# Substitutions in a minibinder against a Streptomycetaceae ATP-binding protein

A phenylalanine in a glycine-rich loop is the most distinctive residue of the site on this target, an ATP-binding protein from Streptomycetaceae. Nearby helices present leucines and charged residues to a 64-residue minibinder. Nothing here is assayed: all structures and effects on binding are model predictions.

Target sequence: MSDHCTAPEPPSPEVVTETAAPPAKAAEARAEAAAFVAALDPPPSPTAVQDLLLLVSELVTNAVRHAGSVTALAFGADEKALYVQVTDPSPDRPRQRVPDMTGAAGGFGWPLILRLARKVTVRNHTGPGKVILATMAR

Starting binder: DDSLLDDSGKYQKAALEMYIAAKKNPDKSNYPKYIDKAMEAMAGESEDDKKLYRKFLEVLLQLV

In silico complex, binder last:
């Protein structure tokens, strides 16, 4: 098809940069997040840094526990927002779970993500799996 | 291996016990005491880890 009918849907301006390797666990992801925010000018507020560390921890823990792994982790920033993107191999969309004492269900993860992030989008990966993009205030 | 925000072990248990207590008795004036009780699991941990865990507990109580 020709392109004289330009789509009215602009591409999402997601400016994120993937880490060199996907993290195996939340502690590795927190280290990457800390390095990312340390390079920002101006630096985010101390509260925003803590929120980012919590957010990335919950996103990566959710991916490892429920999808088996993280296949990509990426961060971005603009004047008003921070972005975290996590890719995992599961096509299953996240859902709220009832907390339990065994910990097997990942009790608090998704509701906590939704509380910490200003916006969360979930889209299918072109291969198997999904991409979660979380946006938070800077 | 994540020590602090892994959803297993003593830190997850303390957070869940706090959440259950807040659901059972939802008077928000008690929340500081609930947080302080859960923070006992952080005895001996670094100050940075305690700050992050406390923030986690505070956000968790917003879900009650």
């Amino acid at each position: 098809m020709s392109d004289h009918c330009t789509a009215p849907e602009p591409p999402s301006p997601e400016v994120v940069t993937e880490t060199a390797a996907p993290p195996a666990k939340a502690a590795e992801a927190r280290a990457e997040a800390a390095a990312f925010v340390a390079a920002l000018d101006p630096p985010p507020s101390p509260t925003a840094v803590q929120d980012l560390l919590l957010l990335v921890s919950e996103l990566v823990t959710n991916a490892v526990r429920h999808a088996g792994s993280v296949t990509a982790l990426a961060f971005g920033a603009d004047e008003k927002a921070l972005y975290v993107q996590v890719t995992d191999p599961s096509p299953d969309r996240p859902r709220q779970r009832v907390p339990d004492m065994t910990g097997a269900a990942g009790g608090f993860g998704w509701p906590l993500i939704l509380r910490l992030a200003r916006k969360v989008t979930v889209r299918n990966h072109t291969g198997p799996g999904k991409v979660i993009l979380a946006t938070m205030a800077r | 291996d994540d020590s602090l925000l892994d959803d297993s072990g003593k830190y997850q248990k303390a957070a869940l016990e706090m959440y259950i207590a807040a659901k059972k008795n939802p008077d928000k004036s008690n929340y500081p005491k609930y947080i302080d009780k859960a923070m006992e699991a952080m005895a001996g941990e670094s100050e940075d880890d305690k700050k992050l865990y406390r923030k986690f507990l505070e956000v968790l109580l917003q879900l009650v």

Each variant is built on the best design so far and compared with it. All substitutions are in the binder.

## p.Asp2Tyr and p.Val59Tyr

Loop residue Asp2 has no steady target contact, while Val59 in helix 3 rests against target Leu112, Arg115 and Leu116. With tyrosine at both positions, the variant is inferior by the score. The model cannot place it reliably. Crowding at position 59 is plausible, but neither substitution is isolated.

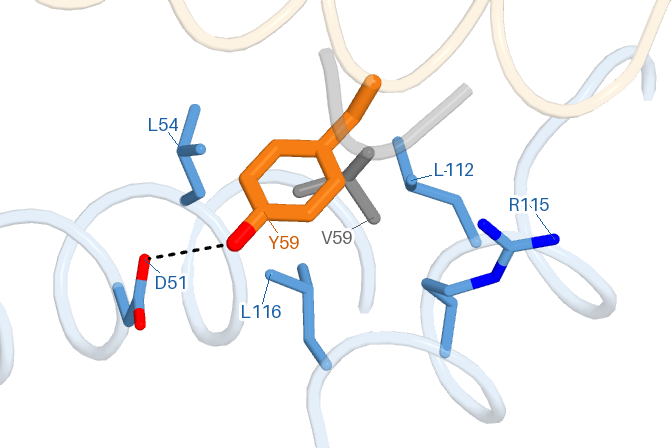
Substitution p.Val59Tyr, with the old side chain gray, the new one orange and target residues, including Leu112, Arg115 and Leu116, blue. Dashes in these pictures mark polar contacts in a single prediction; some don't hold up in repeat predictions, and the text doesn't count them.

## p.Gln12Phe

Gln12 in helix 1 only grazes target Phe108. Replacing it with phenylalanine leaves predicted binding about the same. The ring meets target Gly103, Gly107 and Phe108, but this added contact brings no evident benefit.

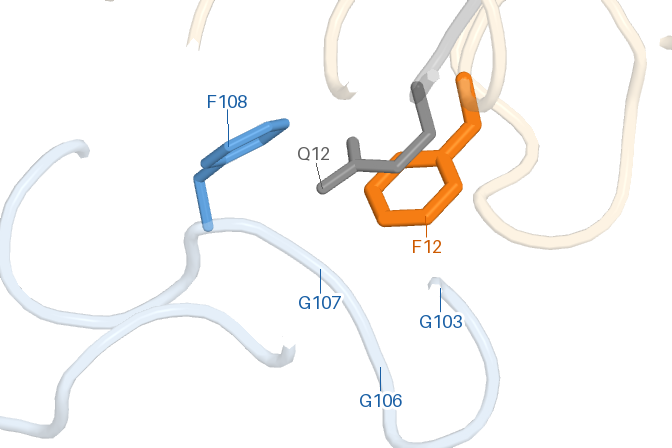
Substitution p.Gln12Phe beside target Gly103, Gly106, Gly107 and Phe108.

## p.Phe56Tyr

Phe56 in helix 3 lies against target Leu112. The tyrosine variant is expected to be a stronger binder and is carried forward. Tyr56 keeps that contact and adds target Leu54, while binder Leu60 now also reaches Leu112. The gain may reflect fuller packing across these leucines.

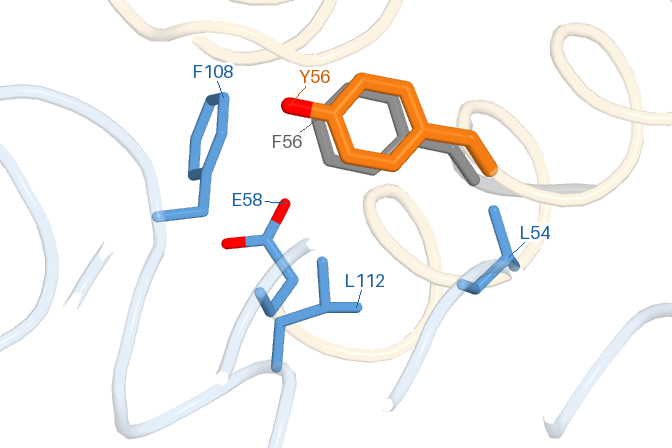
Substitution p.Phe56Tyr with target Leu54, Glu58, Phe108 and Leu112.

## p.Leu16Lys

In the best design so far, Leu16 in helix 1 touches target Phe108. Lysine makes the design more likely to bind, by the model, and is retained. Lys16 contacts target Met101 and Phe108 and hydrogen-bonds to the Gly106 backbone; binder Tyr19 also picks up Met101. A polar side chain may suit the exposed backbone of this loop better than leucine does.

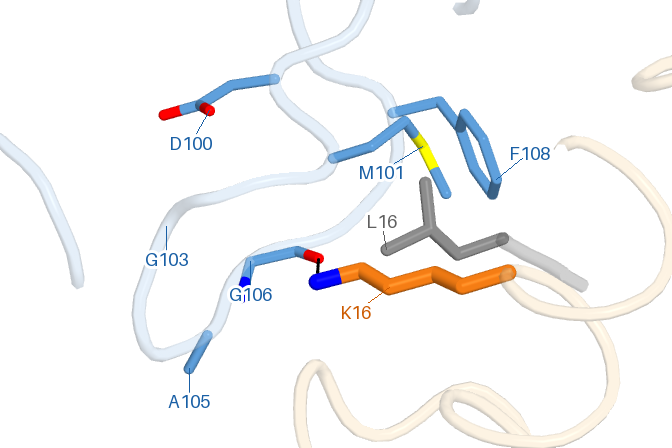
Substitution p.Leu16Lys near target Met101, Gly106 and Phe108.

## p.Leu60Phe

Leu60 in helix 3 spans target Phe108 and Leu112. Phenylalanine here is expected to give a weaker binder. Both contacts persist, but binder Leu5 loses target Arg30, and the hydrogen bond from binder Gln62 to target Arg115 gives way to one involving backbone. The larger ring probably disturbs how the helix sits.

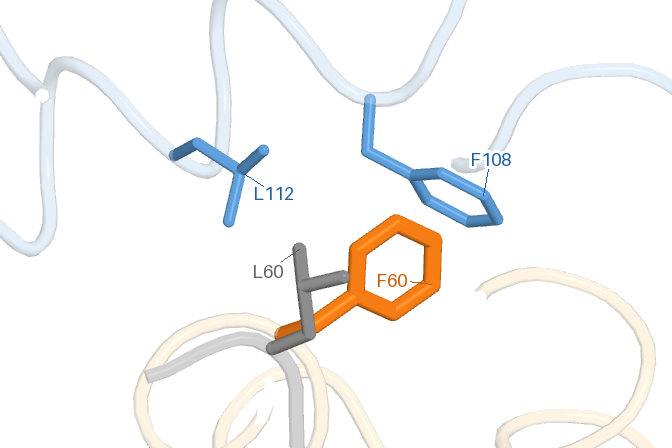
Substitution p.Leu60Phe with target Phe108 and Leu112.

## p.Gln12Met and p.Leu60Ile

Gln12 skims target Gly106, Gly107 and Phe108, and Leu60 contacts Phe108 and Leu112. The double variant is inferior by the score. Met12 and Ile60 each touch only Phe108, and the binder's N-terminal loop loses target Arg30 and Thr61 while gaining Arg65. Branched isoleucine may fit less well than leucine, although the two substitutions cannot be separated.

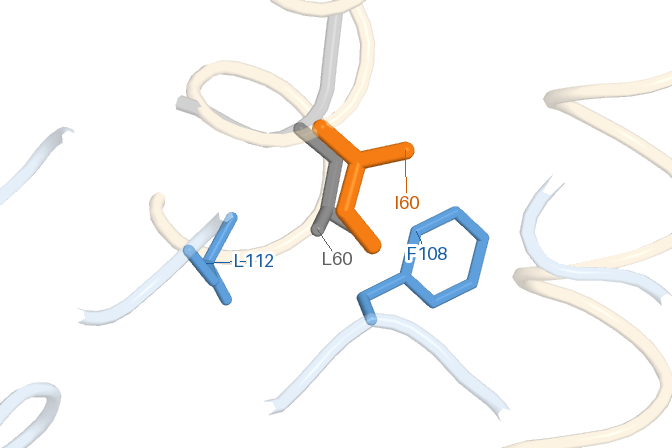
Substitution p.Leu60Ile with target Phe108 and Leu112.

## p.Tyr56Glu

Tyr56 now sits against target Leu54, Phe108 and Leu112. With glutamate, the design is far less likely to bind, by the model. The binder shifts, and Glu56 keeps only Leu54 while lying close to target Glu58. Lost aromatic packing and repulsion between the carboxylates probably both contribute.

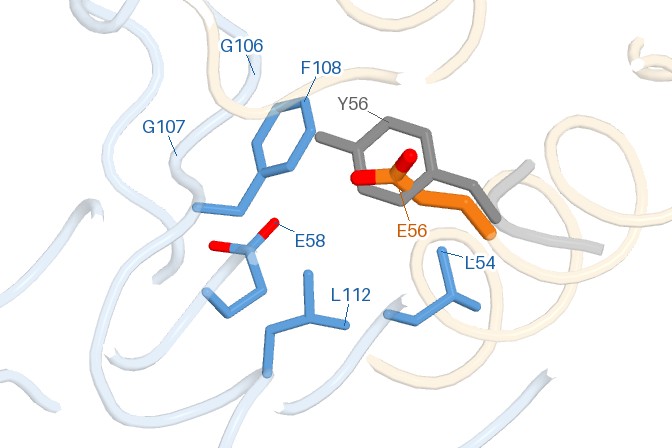
Substitution p.Tyr56Glu among target Leu54, Glu58, Phe108 and Leu112.

## p.Leu60Glu

Glutamate replaces Leu60, the neighbor of target Phe108 and Leu112. A much weaker binder is expected. No dependable bound arrangement emerges, plausibly because burying a charge against two hydrophobic side chains is costly.

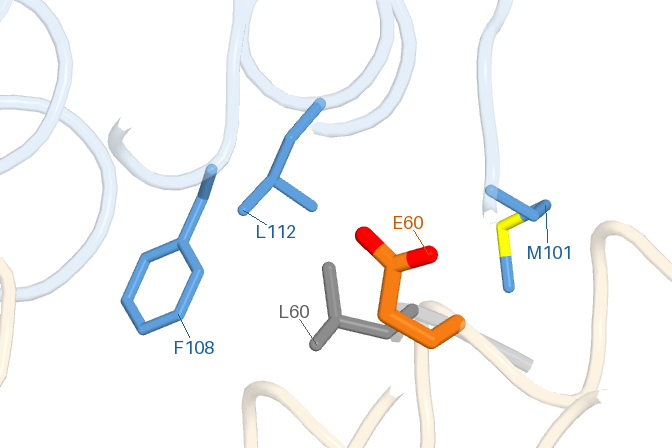
Substitution p.Leu60Glu with target Met101, Phe108 and Leu112.

## p.Asp7Phe

Loop residue Asp7 touches target Thr61 and Gly106, sharing a backbone-to-backbone hydrogen bond with the latter. By the score, the phenylalanine variant is inferior. Phe7 contacts target Ser57 instead, while binder Leu5 leaves Leu54 and Ser57 and gains a backbone hydrogen bond with target Arg30. The bulky ring appears to rearrange the binder's loop.

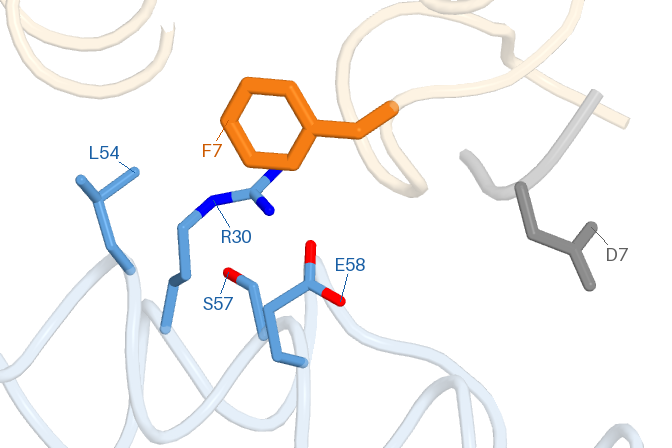
Substitution p.Asp7Phe near target Arg30, Leu54, Ser57 and Glu58, with the old binder laid onto the new pose.

## p.Lys55Ile and p.Leu63Tyr

In helix 3, Lys55 forms a salt bridge with target Asp51 and lies along Gln50 and Leu54; Leu63 meets target Pro111, Leu112 and Arg115. Together, the substitutions make binding far less likely, by the model. The variant's placement is too uncertain to assign contacts. Isoleucine cannot form the salt bridge and tyrosine adds bulk, so either or both could be responsible.

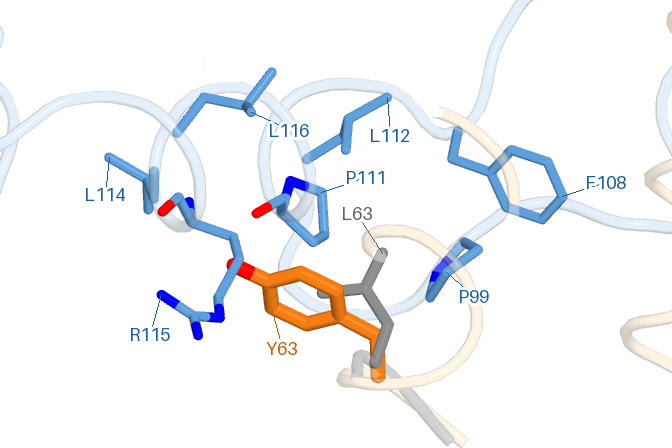
Substitution p.Leu63Tyr near target Pro111, Leu112 and Arg115, with the variant laid onto the earlier design's pose.

## p.Lys51Gln

Binder Lys51, in helix 3, makes only marginal contact with target Gln50. The glutamine variant is about equivalent by the score and is not retained. Its contact is just as marginal, suggesting that this position contributes little.

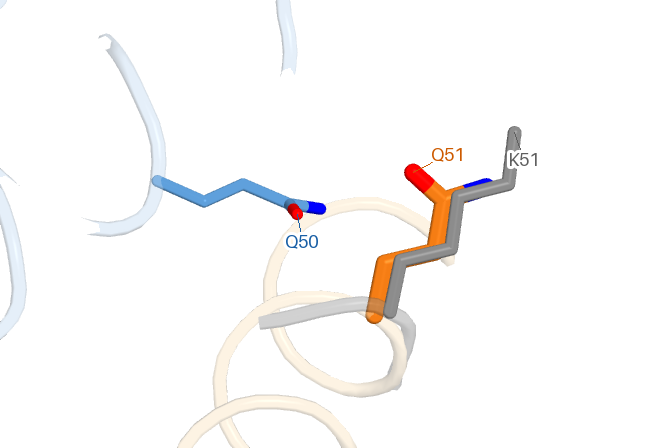
Substitution p.Lys51Gln beside target Gln50.

## p.Asp7Ala

Alanine replaces Asp7, which contacts target Thr61 and Gly106. The model finds this variant about as likely to bind, and aspartate stays. Ala7 loses Thr61 but preserves the Gly106 contact and hydrogen bond. That bond needs only backbone atoms, which may explain why a small replacement is tolerated.

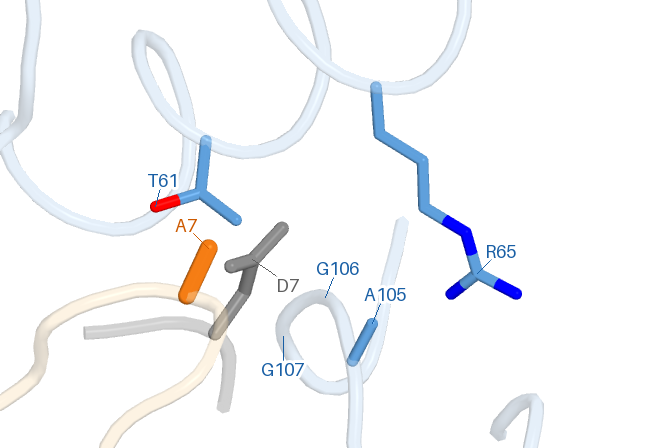
Substitution p.Asp7Ala near target Thr61, Arg65 and Gly106.

## p.Lys16Asn

Lys16 touches target Met101 and Phe108 and hydrogen-bonds to the Gly106 backbone. Asparagine is expected to give a comparable binder, so lysine remains. Asn16 scarcely reaches any of the three. The earlier gain may therefore owe more to replacing leucine with a polar residue than to lysine's particular contacts.

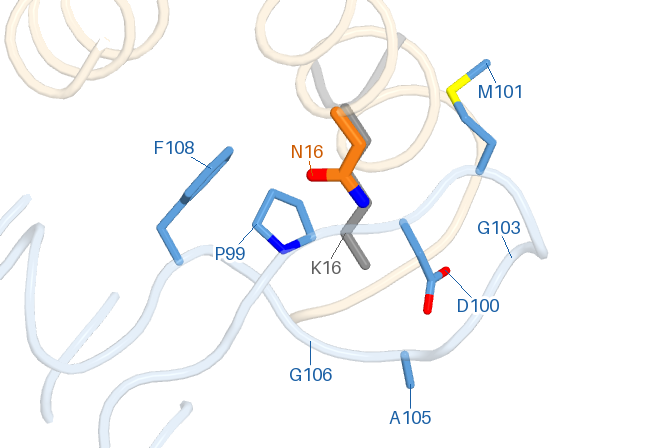
Substitution p.Lys16Asn near target Met101, Gly106 and Phe108.

## p.Leu4Glu and p.Lys55Arg

Loop residue Leu4 makes a backbone hydrogen bond with target Arg30, while Lys55 pairs with target Asp51 and touches Gln50 and Leu54. This variant is superior by the score, and both substitutions are carried forward. Arg55 keeps the same partners, Glu4 has no persistent contact, and binder Leu5 loses target Arg30, Leu54 and Ser57. Arginine may pair better with aspartate, but the contacts do not explain the gain, and neither substitution can be credited alone.

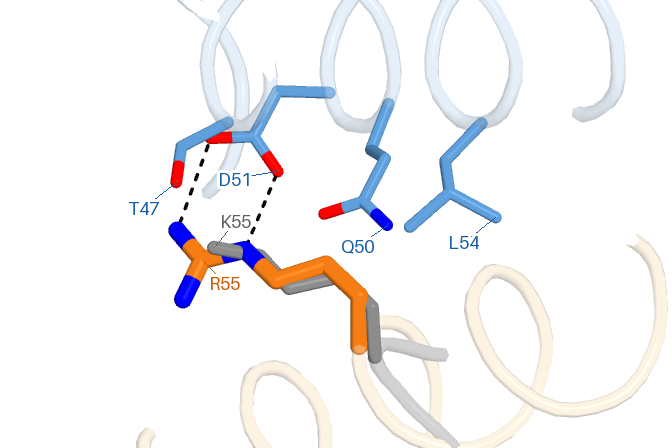
Substitution p.Lys55Arg with target Thr47, Gln50, Asp51 and Leu54.

## p.Gln62Tyr

Gln62 in helix 3 lies against target Arg115 and hydrogen-bonds to it. Tyrosine makes binding less likely, by the model. Tyr62 maintains the packing without the hydrogen bond, and binder Tyr19 loses target Pro99. The missing bond is a likely cause.

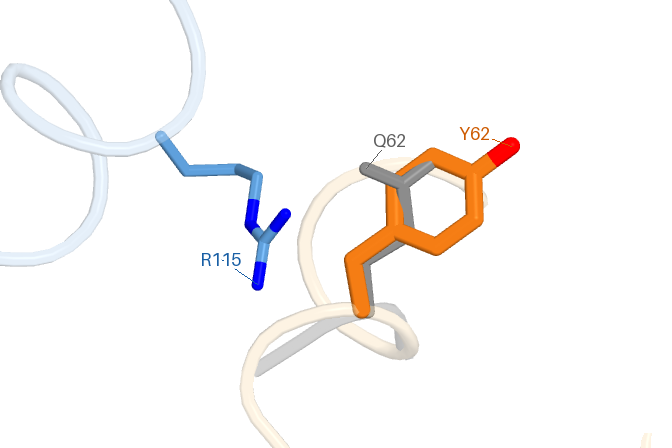
Substitution p.Gln62Tyr beside target Arg115.

## p.Arg55Val

Arg55 forms the salt bridge with target Asp51 and contacts Gln50 and Leu54. The valine variant is far inferior by the score. Val55 still touches Gln50 and Leu54, which points to the lost charge pair as the main cost.

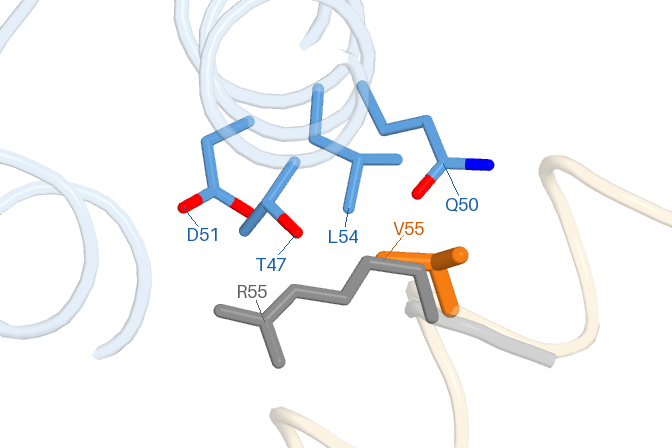
Substitution p.Arg55Val with target Thr47, Gln50, Asp51 and Leu54.

## p.Val59Phe

Val59 nestles against target Leu112 and Leu116. With phenylalanine, the design is expected to be a weaker binder. Phe59 reaches target Asp51, Leu54, Arg115 and Leu116 but leaves Leu112, and binder Arg55 loses target Gln50. The ring seems too large for valine's place, consistent with the earlier variant containing Tyr59.

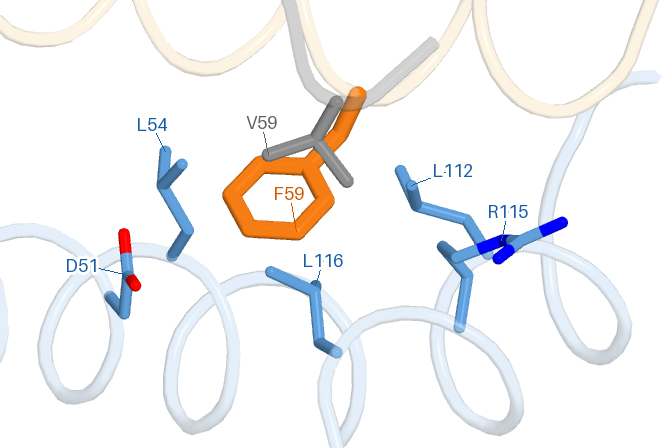
Substitution p.Val59Phe among target Asp51, Leu54, Leu112, Arg115 and Leu116.

## The final design and what the predictions favor

The best design overall combines p.Leu4Glu, p.Leu16Lys, p.Lys55Arg and p.Phe56Tyr. It is far superior to the starting design by the score, and its interface is predicted with confidence.

Final binder: DDSELDDSGKYQKAAKEMYIAAKKNPDKSNYPKYIDKAMEAMAGESEDDKKLYRRYLEVLLQLV

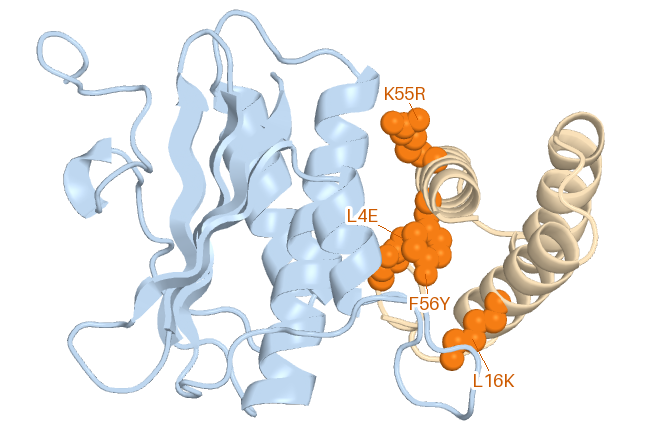
The final complex, with the target pale blue, the binder pale orange and side chains that differ from the start as orange spheres.

Binder helix 1 covers the target loop. Gln12, Lys16 and Tyr19 meet target Phe108, while Lys16, Tyr19 and Ile20 meet Met101. Lys16 now hydrogen-bonds to the backbone of target Gly103. The predictions favor a polar residue at position 16, with lysine and asparagine about equal.

Binder helix 3 carries most of the interface, from Leu52 against target Leu53 and Leu54 to Leu63 against target Pro111 and Arg115. Here the predictions favor a long, positive side chain at 55 for target Asp51 and tyrosine at 56 across Leu54 and Leu112. They also favor compact valine at 59, leucine at 60 against Phe108 and Leu112, and a hydrogen-bonding glutamine at 62 for Arg115. They disfavor glutamate at 56 or 60, loss of the charge at 55, and aromatic bulk at 7, 59, 60 or 62.